A phenylalanine on a helix of MraZ, a transcriptional regulator from Mycobacteriales, sits in a patch of leucines, alanines and methionine edged with charged side chains. A 64-residue minibinder lays two helices across this site. Nothing here has been assayed: the structures and all effects on binding are a model's predictions.

Target sequence: MFFGTFTPKLDDKGRLTLPAKFREELGEGLMVVKGQDRSLAVYPKAEFLVRAKKAAEASRTNPKARAFVRNLAASADEQNLDSQGRISVSVMHRDYAGLTKECVVIGNVDFIEIWDAESWADYSAEHEEDFSDGDDEVLATFL

Starting binder: SKEEIKEEIRRALRELNEMMEDVFALMAAAEEAGSDPERRRQYERILFSLIRMASSLQRLLAAL

Predicted complex (target, then binder):
């Protein structure tokens, strides 16, 4: 499982060093895909398969599941960590996420998110108000 | 021209994406039908082969 926020830098070859605590779960391979909100998602290979199979099963009757499957097909990039714990972020993924030198890497329980630092700051500021003003009924459901 | 070559690559990528969607559908059907594990592994191998081909074409497109 993945938790925490880290601020690595993208090197001039488009490589990003992942936090040491995230590397063990990625040792058997990983998948980089386009994520929500112009972020990237990094899945352990096994988790990618679980999600892809569930989405494919749902896609017959669920347009959102169908869209998720199309996103996986259009953007999935299989990798292994190099000896320094780095991934290569493709031009397609860097363009999609607007990545610059300063990145933010976030644990999202079963997968990792990669954001441009400025984009993350903007997203966080915008959505902090939503969380703070959250519907008490919705929050009671989860709390 | 360079743009014509790029468009040929983009067309090939669209075809690979469609094939991946078809393989995802085959995988879902195999899970639902309880097909034997070896057939399911074959679909997974095909899927990852298609993913690697698409990644290679994306790298080629980026180099142009």
């Amino acid at each position: 499982m993945f938790f925490g926020t880290f601020t690595p830098k993208l090197d001039d070859k488009g490589r990003l060093t992942l936090p040491a605590k995230f590397r063990e779960e990625l040792g058997e391979g990983l998948m980089v895909v386009k994520g929500q909100d112009r972020s990237l998602a990094v899945y352990p290979k096994a988790e990618f398969l679980v999600r892809a199979k569930k989405a494919a099963e749902a896609s017959r009757t669920n347009p959102k599941a169908r869209a998720f499957v199309r996103n996986l097909a259009a953007s999935a990039d299989e990798q292994n960590l190099d000896s320094q714990g780095r991934i290569s972020v493709s031009v397609m993924h860097r363009d999609y996420a607007g990545l610059t030198k300063e990145c933010v890497v976030i644990g999202n329980v079963d997968f990792i998110e990669i954001w441009d630092a400025e984009s993350w700051a903007d997203y966080s500021a915008e959505h902090e108000e939503d969380f703070s003003d959250g519907d008490d009924e919705v929050l009671a459901t989860f709390l | 021209s360079k743009e014509e070559i790029k468009e040929e690559i983009r067309r090939a990528l669209r075809e690979l994406n469609e094939m991946m969607e078809d393989v995802f559908a085959l995988m879902a059907a195999a899970e639902e039908a309880g097909s034997d594990p070896e057939r399911r592994r074959q679909y997974e191998r095909i899927l990852f082969s298609l993913i690697r081909m698409a990644s290679s074409l994306q790298r080629l497109l980026a180099a142009l």

Every replacement is in the binder. Each mutant is made from and compared with the baseline, the best design up to that point.

Is Glu21→Tyr likely to gain or lose affinity? It is predicted to lose affinity. Glu21, on the first helix, forms a salt bridge with target Arg70, which a neutral ring cannot do. The mutant has no reliable pose, so tyrosine's contacts are unknown.

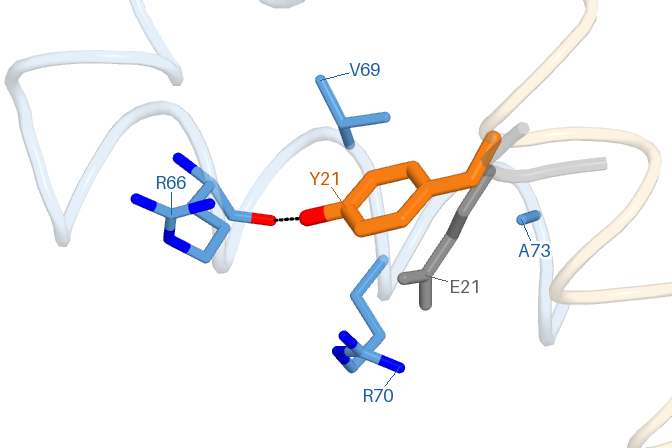
Glu21→Tyr near target Val69, Arg70 and Ala73, with the old side chain gray, the new one orange and target residues blue. These views use one predicted model apiece and draw its polar contacts as dashes; the text counts only contacts that most of the models share.

Does Gln58→Arg/Ala62→His weaken the modelled interaction? No, it tightens it, and both replacements enter the baseline. On the second helix, Gln58 only grazes the target, whereas the longer arginine hydrogen-bonds to the backbone of target Ala74 and Ala76 and rests against Met92. His62 keeps alanine's contact with target Val91. Arginine's hydrogen bonds are a plausible cause, though neither replacement is tried alone.

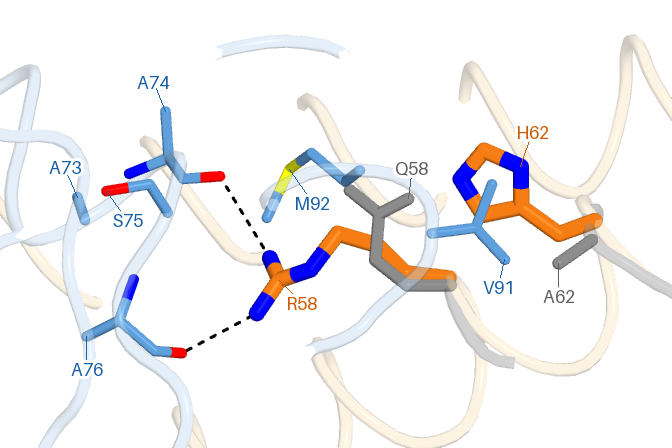
Gln58→Arg/Ala62→His with target Ala74, Ala76, Val91 and Met92.

Does Glu44→Met/Ile51→Leu improve or worsen predicted binding? It worsens it greatly, leaving no dependable pose. On the second helix, Glu44 touches target Leu49 and pairs with Lys53, while Ile51 nestles against target Met31, Phe48 and Ala76. Methionine removes a charge and leucine shifts a branch point; either could be responsible.

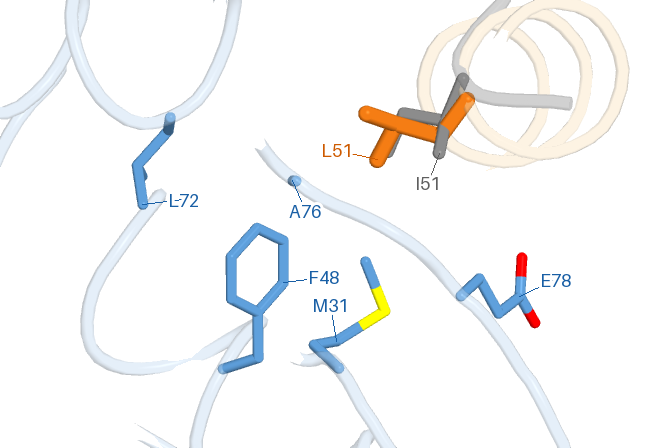
Ile51→Leu with target Met31, Phe48 and Ala76.

Is Glu21→Leu/Phe24→Tyr likely to gain or lose affinity? Neither; predicted affinity holds, and the baseline stays. Leucine trades the salt bridge for packing against target Val69, Arg70 and Ala73. On the same helix, tyrosine keeps phenylalanine's contacts with target Ala52, Val69 and Leu72 and adds Ala73. The extra nonpolar contact may offset the lost charge pair.

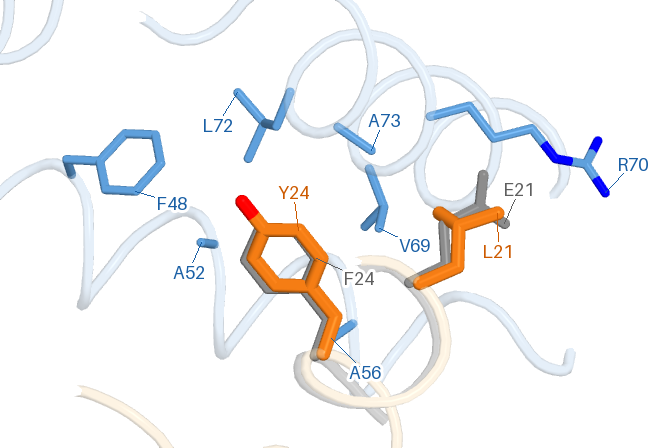
Glu21→Leu/Phe24→Tyr with target Ala52, Val69, Arg70, Leu72 and Ala73.

Does Ala28→Met weaken the modelled interaction? Yes, severely. Ala28, on the first helix, lies against target Ala56 and Glu57. The mutant cannot be placed with confidence, which suggests that a long side chain fits poorly where the helices come so close.

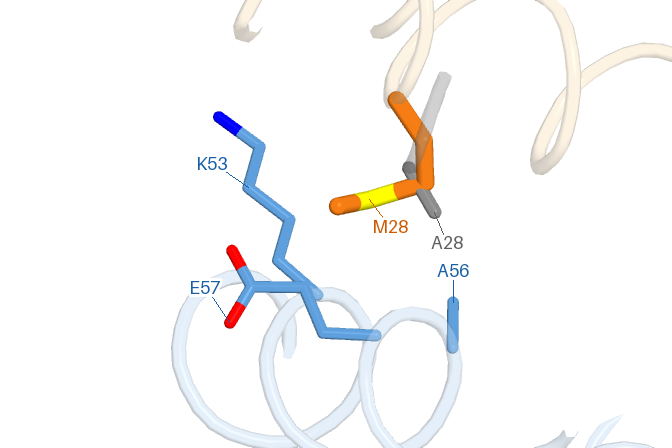
Ala28→Met with target Lys53, Ala56 and Glu57.

Does Asn17→Leu/Ala28→Leu improve or worsen predicted binding? It worsens it. Position 17, on the first helix, only brushes target Ala73 and Ala74 with either side chain. Leu28 leaves target Ala56 for Glu57 and Arg60, and binder Phe24 loses touch with target Leu72. The added bulk may be nudging the helix out of place.

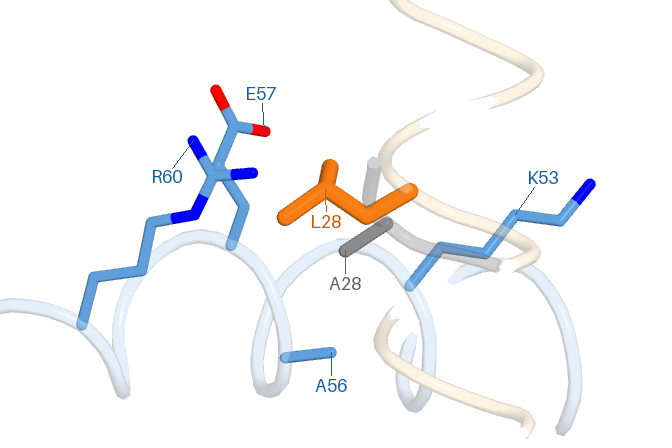
Ala28→Leu with target Ala56, Glu57 and Arg60.

Is Ala28→Val/Glu44→Lys likely to gain or lose affinity? A large loss is predicted. Valine meets target Lys53 and Glu57 but not Ala56, and binder Phe24 again parts from target Leu72. Lys44 still touches target Leu49 but cannot pair with Lys53. Crowding and charge reversal may both contribute.

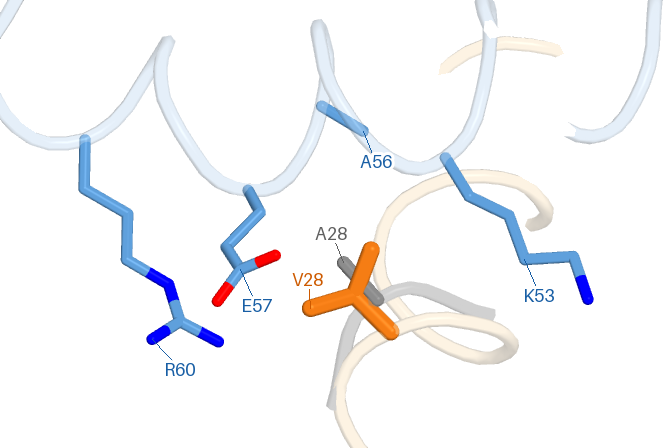
Ala28→Val with target Lys53, Ala56 and Glu57.

Does Glu21→Ala/Arg59→Gln weaken the modelled interaction? Yes, it weakens it. Alanine gives up the salt bridge to target Arg70 and, unlike leucine, offers no lasting contact in return. Position 59, on the second helix, has no stable contact before or after, so the loss at 21 is the likelier cause.

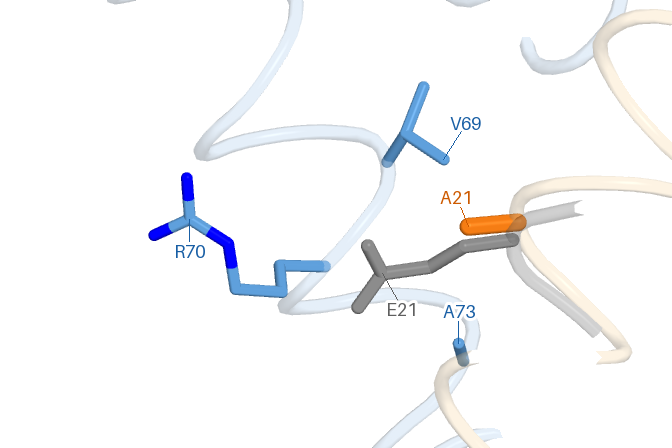
Glu21→Ala with target Val69, Arg70 and Ala73.

Does Phe24→Leu/Phe48→Lys improve or worsen predicted binding? It worsens it drastically, and no trustworthy pose emerges. Both rings cover nonpolar surface, with binder Phe48, on the second helix, lying against target Met31, Lys45, Phe48 and Leu49. Leucine offers less area at 24, and lysine would put a positive charge beside target Lys45. Their shares of the loss cannot be separated.

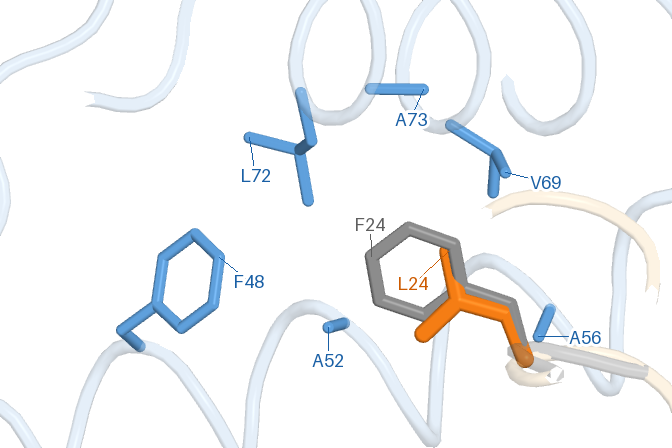
Phe24→Leu, overlaid on the baseline's pose, with target Ala52, Val69 and Leu72.

Is Glu21→Arg/Leu47→Ile likely to gain or lose affinity? It is expected to lose affinity. Arg21 still lies against target Arg70, but now like charges meet, which probably costs more than the change on the second helix. There, Leu47 only skims target Phe48 and Leu49, and isoleucine holds no contact.

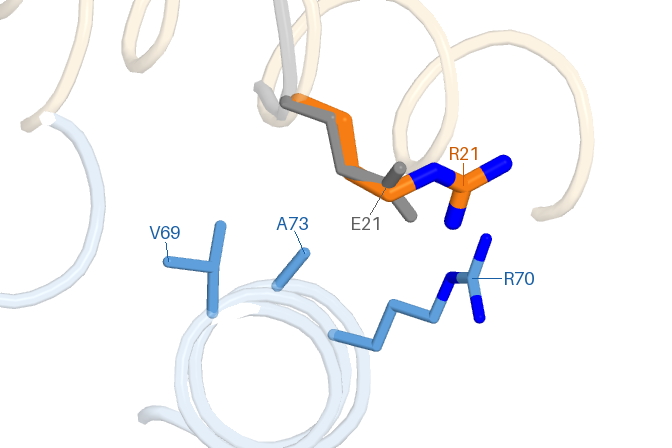
Glu21→Arg with target Val69, Arg70 and Ala73.

Does Glu21→Arg/Phe48→Ile weaken the modelled interaction? Yes, sharply. Arginine again faces target Arg70, while isoleucine keeps target Met31 and Lys45 but no longer reaches Phe48 or Leu49. The drop exceeds that of the previous Arg21 mutant, suggesting that the ring's reach matters.

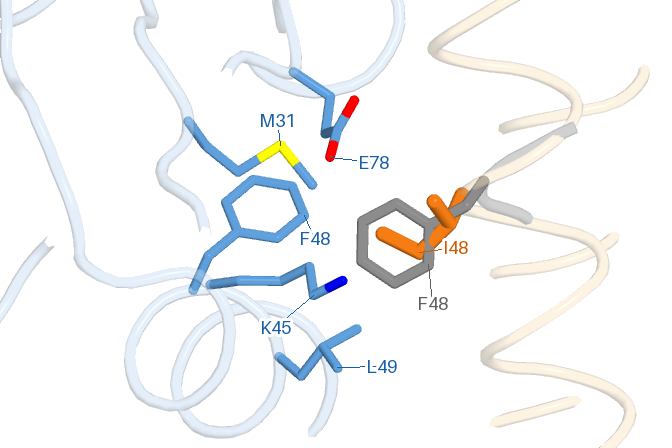
Phe48→Ile with target Met31, Lys45, Phe48 and Leu49.

Does Phe24→Asn improve or worsen predicted binding? It worsens it greatly, with no convincing pose. A small polar amide is a poor substitute for a ring against target Ala52, Val69 and Leu72. Made alone, this replacement shows how much the modelled interface depends on position 24.

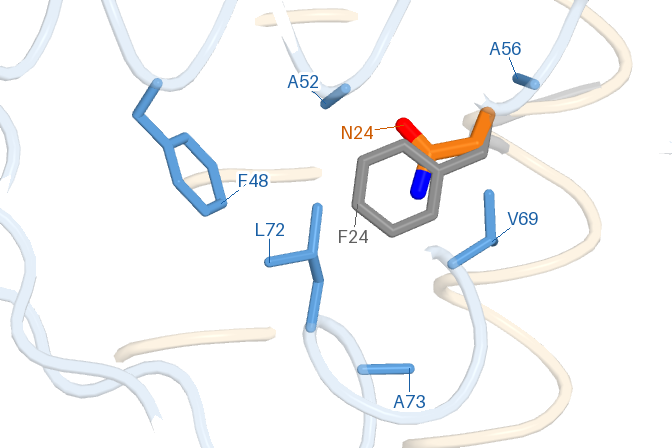
Phe24→Asn, overlaid on the baseline's pose, with target Ala52, Val69 and Leu72.

Is Ile51→Val likely to gain or lose affinity? It is predicted to gain affinity, and Val51 joins the baseline. One methyl group smaller, valine keeps target Met31 and Ala76 but releases Phe48. Binder Asn17 now packs against target Ala73 and Ala74, and binder Glu21 against Val69, although binder Glu44 loses its salt bridge. Less bulk may let the binder settle more snugly.

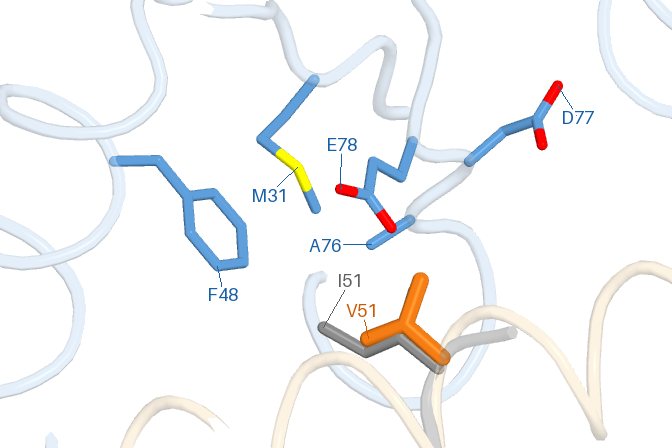
Ile51→Val with target Met31, Phe48 and Ala76.

Does Glu32→Leu/Arg59→Ala weaken the modelled interaction? Yes, it weakens it. Leucine, on the first helix, removes a like-charge encounter with target Glu57 and only grazes that residue. Alanine drops arginine's faint contact with target Asp77. These small contact changes do not explain the result.

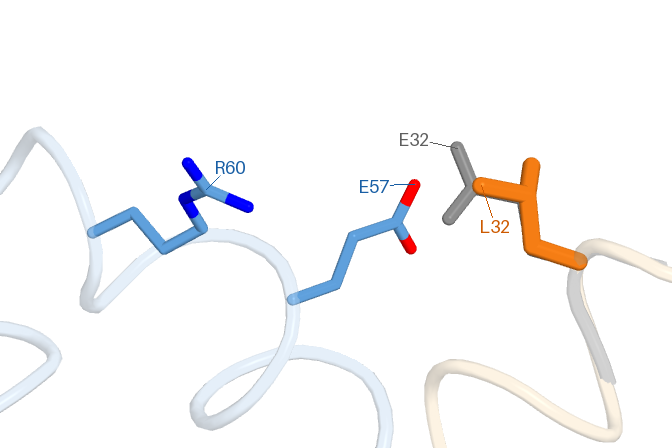
Glu32→Leu with target Glu57 and Arg60.

Does Ala28→Tyr/Arg58→Ala improve or worsen predicted binding? It worsens it severely, and the pose becomes uncertain. Tyrosine puts a large ring where alanine lies against target Lys53 and Glu57. Ala58 cannot make arginine's hydrogen bonds to the target backbone and is unlikely to reach Met92. Either change could be damaging.

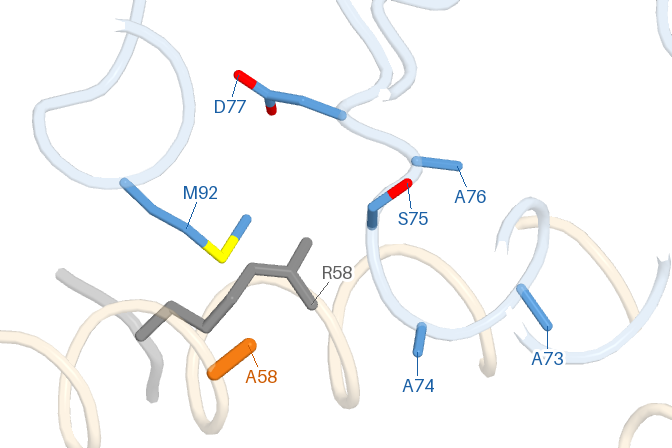
Arg58→Ala with target Ala74, Ala76 and Met92.

Is Phe48→Gln/Ser55→Ala likely to gain or lose affinity? A large loss is expected, with no reliable pose. Glutamine brings a polar group to the spot where the ring meets target Met31, Lys45 and Leu49. Further along the second helix, alanine removes the hydroxyl that hydrogen-bonds to target Asp77. Both may count.

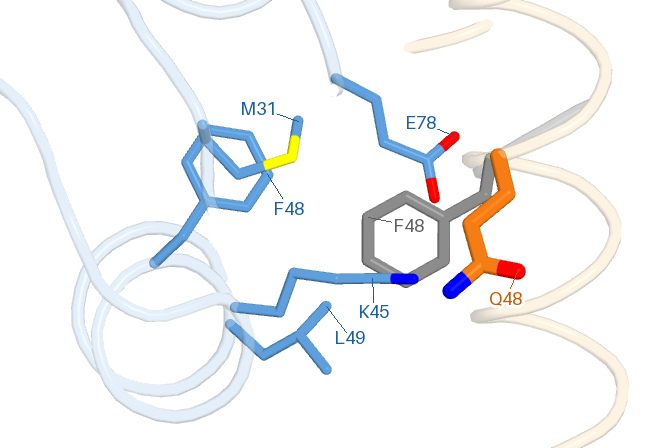
Phe48→Gln, overlaid on the baseline's pose, with target Met31, Lys45, Phe48 and Leu49.

Does Asn17→Glu/Glu31→Asp weaken the modelled interaction? No, it tightens it, and both replacements are kept. Glu17 rests on target Ala73 and Ala74 as asparagine did. On the same helix, the shorter Asp31 retains the salt bridge to target Lys53 and also packs against it. Binder Arg58 gains a hydrogen bond to the backbone of target Ala73, while binder Phe24 and Val51 lose contact with target Ala73 and Ala76, respectively. A subtle reseating may be the benefit, but neither replacement can be credited alone.

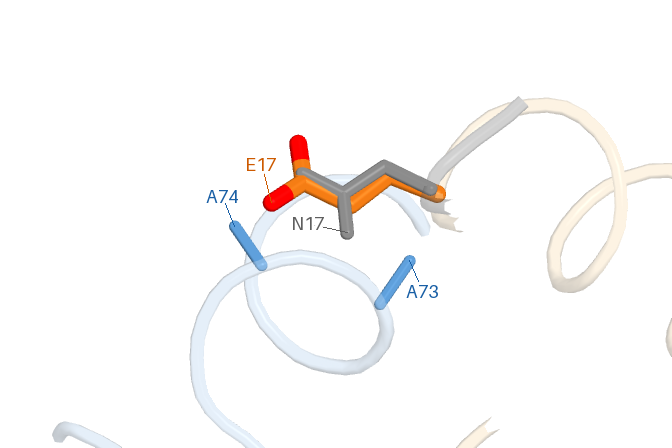
Asn17→Glu with target Ala73 and Ala74.

Does Met20→Gln/Phe24→His improve or worsen predicted binding? It worsens it greatly, and no dependable pose remains. On the first helix, Met20 covers target Ala73, and Phe24 now meets target Phe48, Ala52, Val69 and Leu72. Both new side chains are more polar, which probably suits this greasy surface poorly.

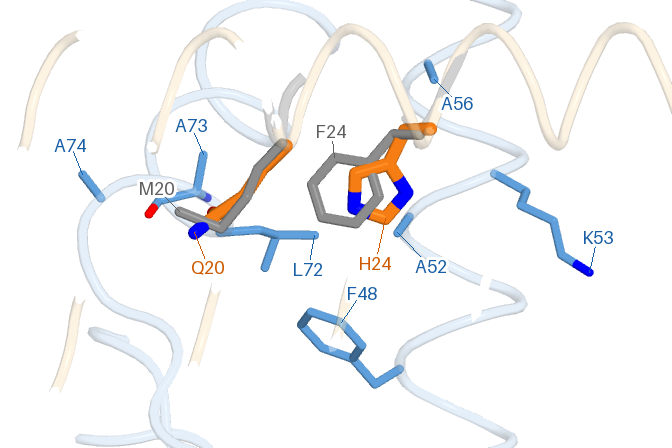
Met20→Gln/Phe24→His, overlaid on the baseline's pose, with target Phe48, Ala52, Leu72 and Ala73.

The best design carries Asn17→Glu/Glu31→Asp/Ile51→Val/Gln58→Arg/Ala62→His. It has a confidently modelled interface and is predicted to bind far better than the starting binder.

Final binder: SKEEIKEEIRRALRELEEMMEDVFALMAAADEAGSDPERRRQYERILFSLVRMASSLRRLLHAL

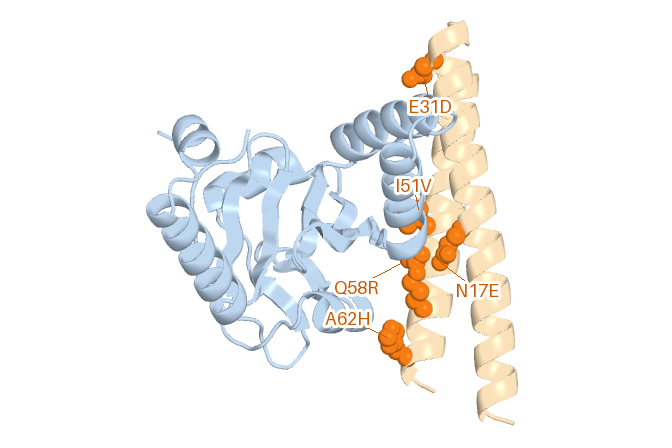
The final complex, with the target pale blue, the binder pale orange and side chains that differ from the start as orange spheres.

What does this target want from a binder? The predictions favor aromatic rings at binder positions 24 and 48, against the nonpolar surface around target Leu72 and Leu49. Phenylalanine serves at both, and tyrosine is tolerated at 24 alongside Leu21. Near these rings they favor small side chains: alanine at 28 and valine over isoleucine at 51.

Around that core, the favored design has Arg58 reaching the target backbone, His62 on target Val91 and Met92, and Glu17 and Met20 on target Ala73. Binder Asp31, Arg52 and Ser55 pair with target Lys53, Glu78 and Asp77, respectively, though none is tested alone. Glutamate remains the choice at 21, even though it ends up against target Val69 without its original salt bridge.

The predictions argue against bulk at 28, smaller or strongly polar substitutes for either phenylalanine, and a positive charge facing target Arg70.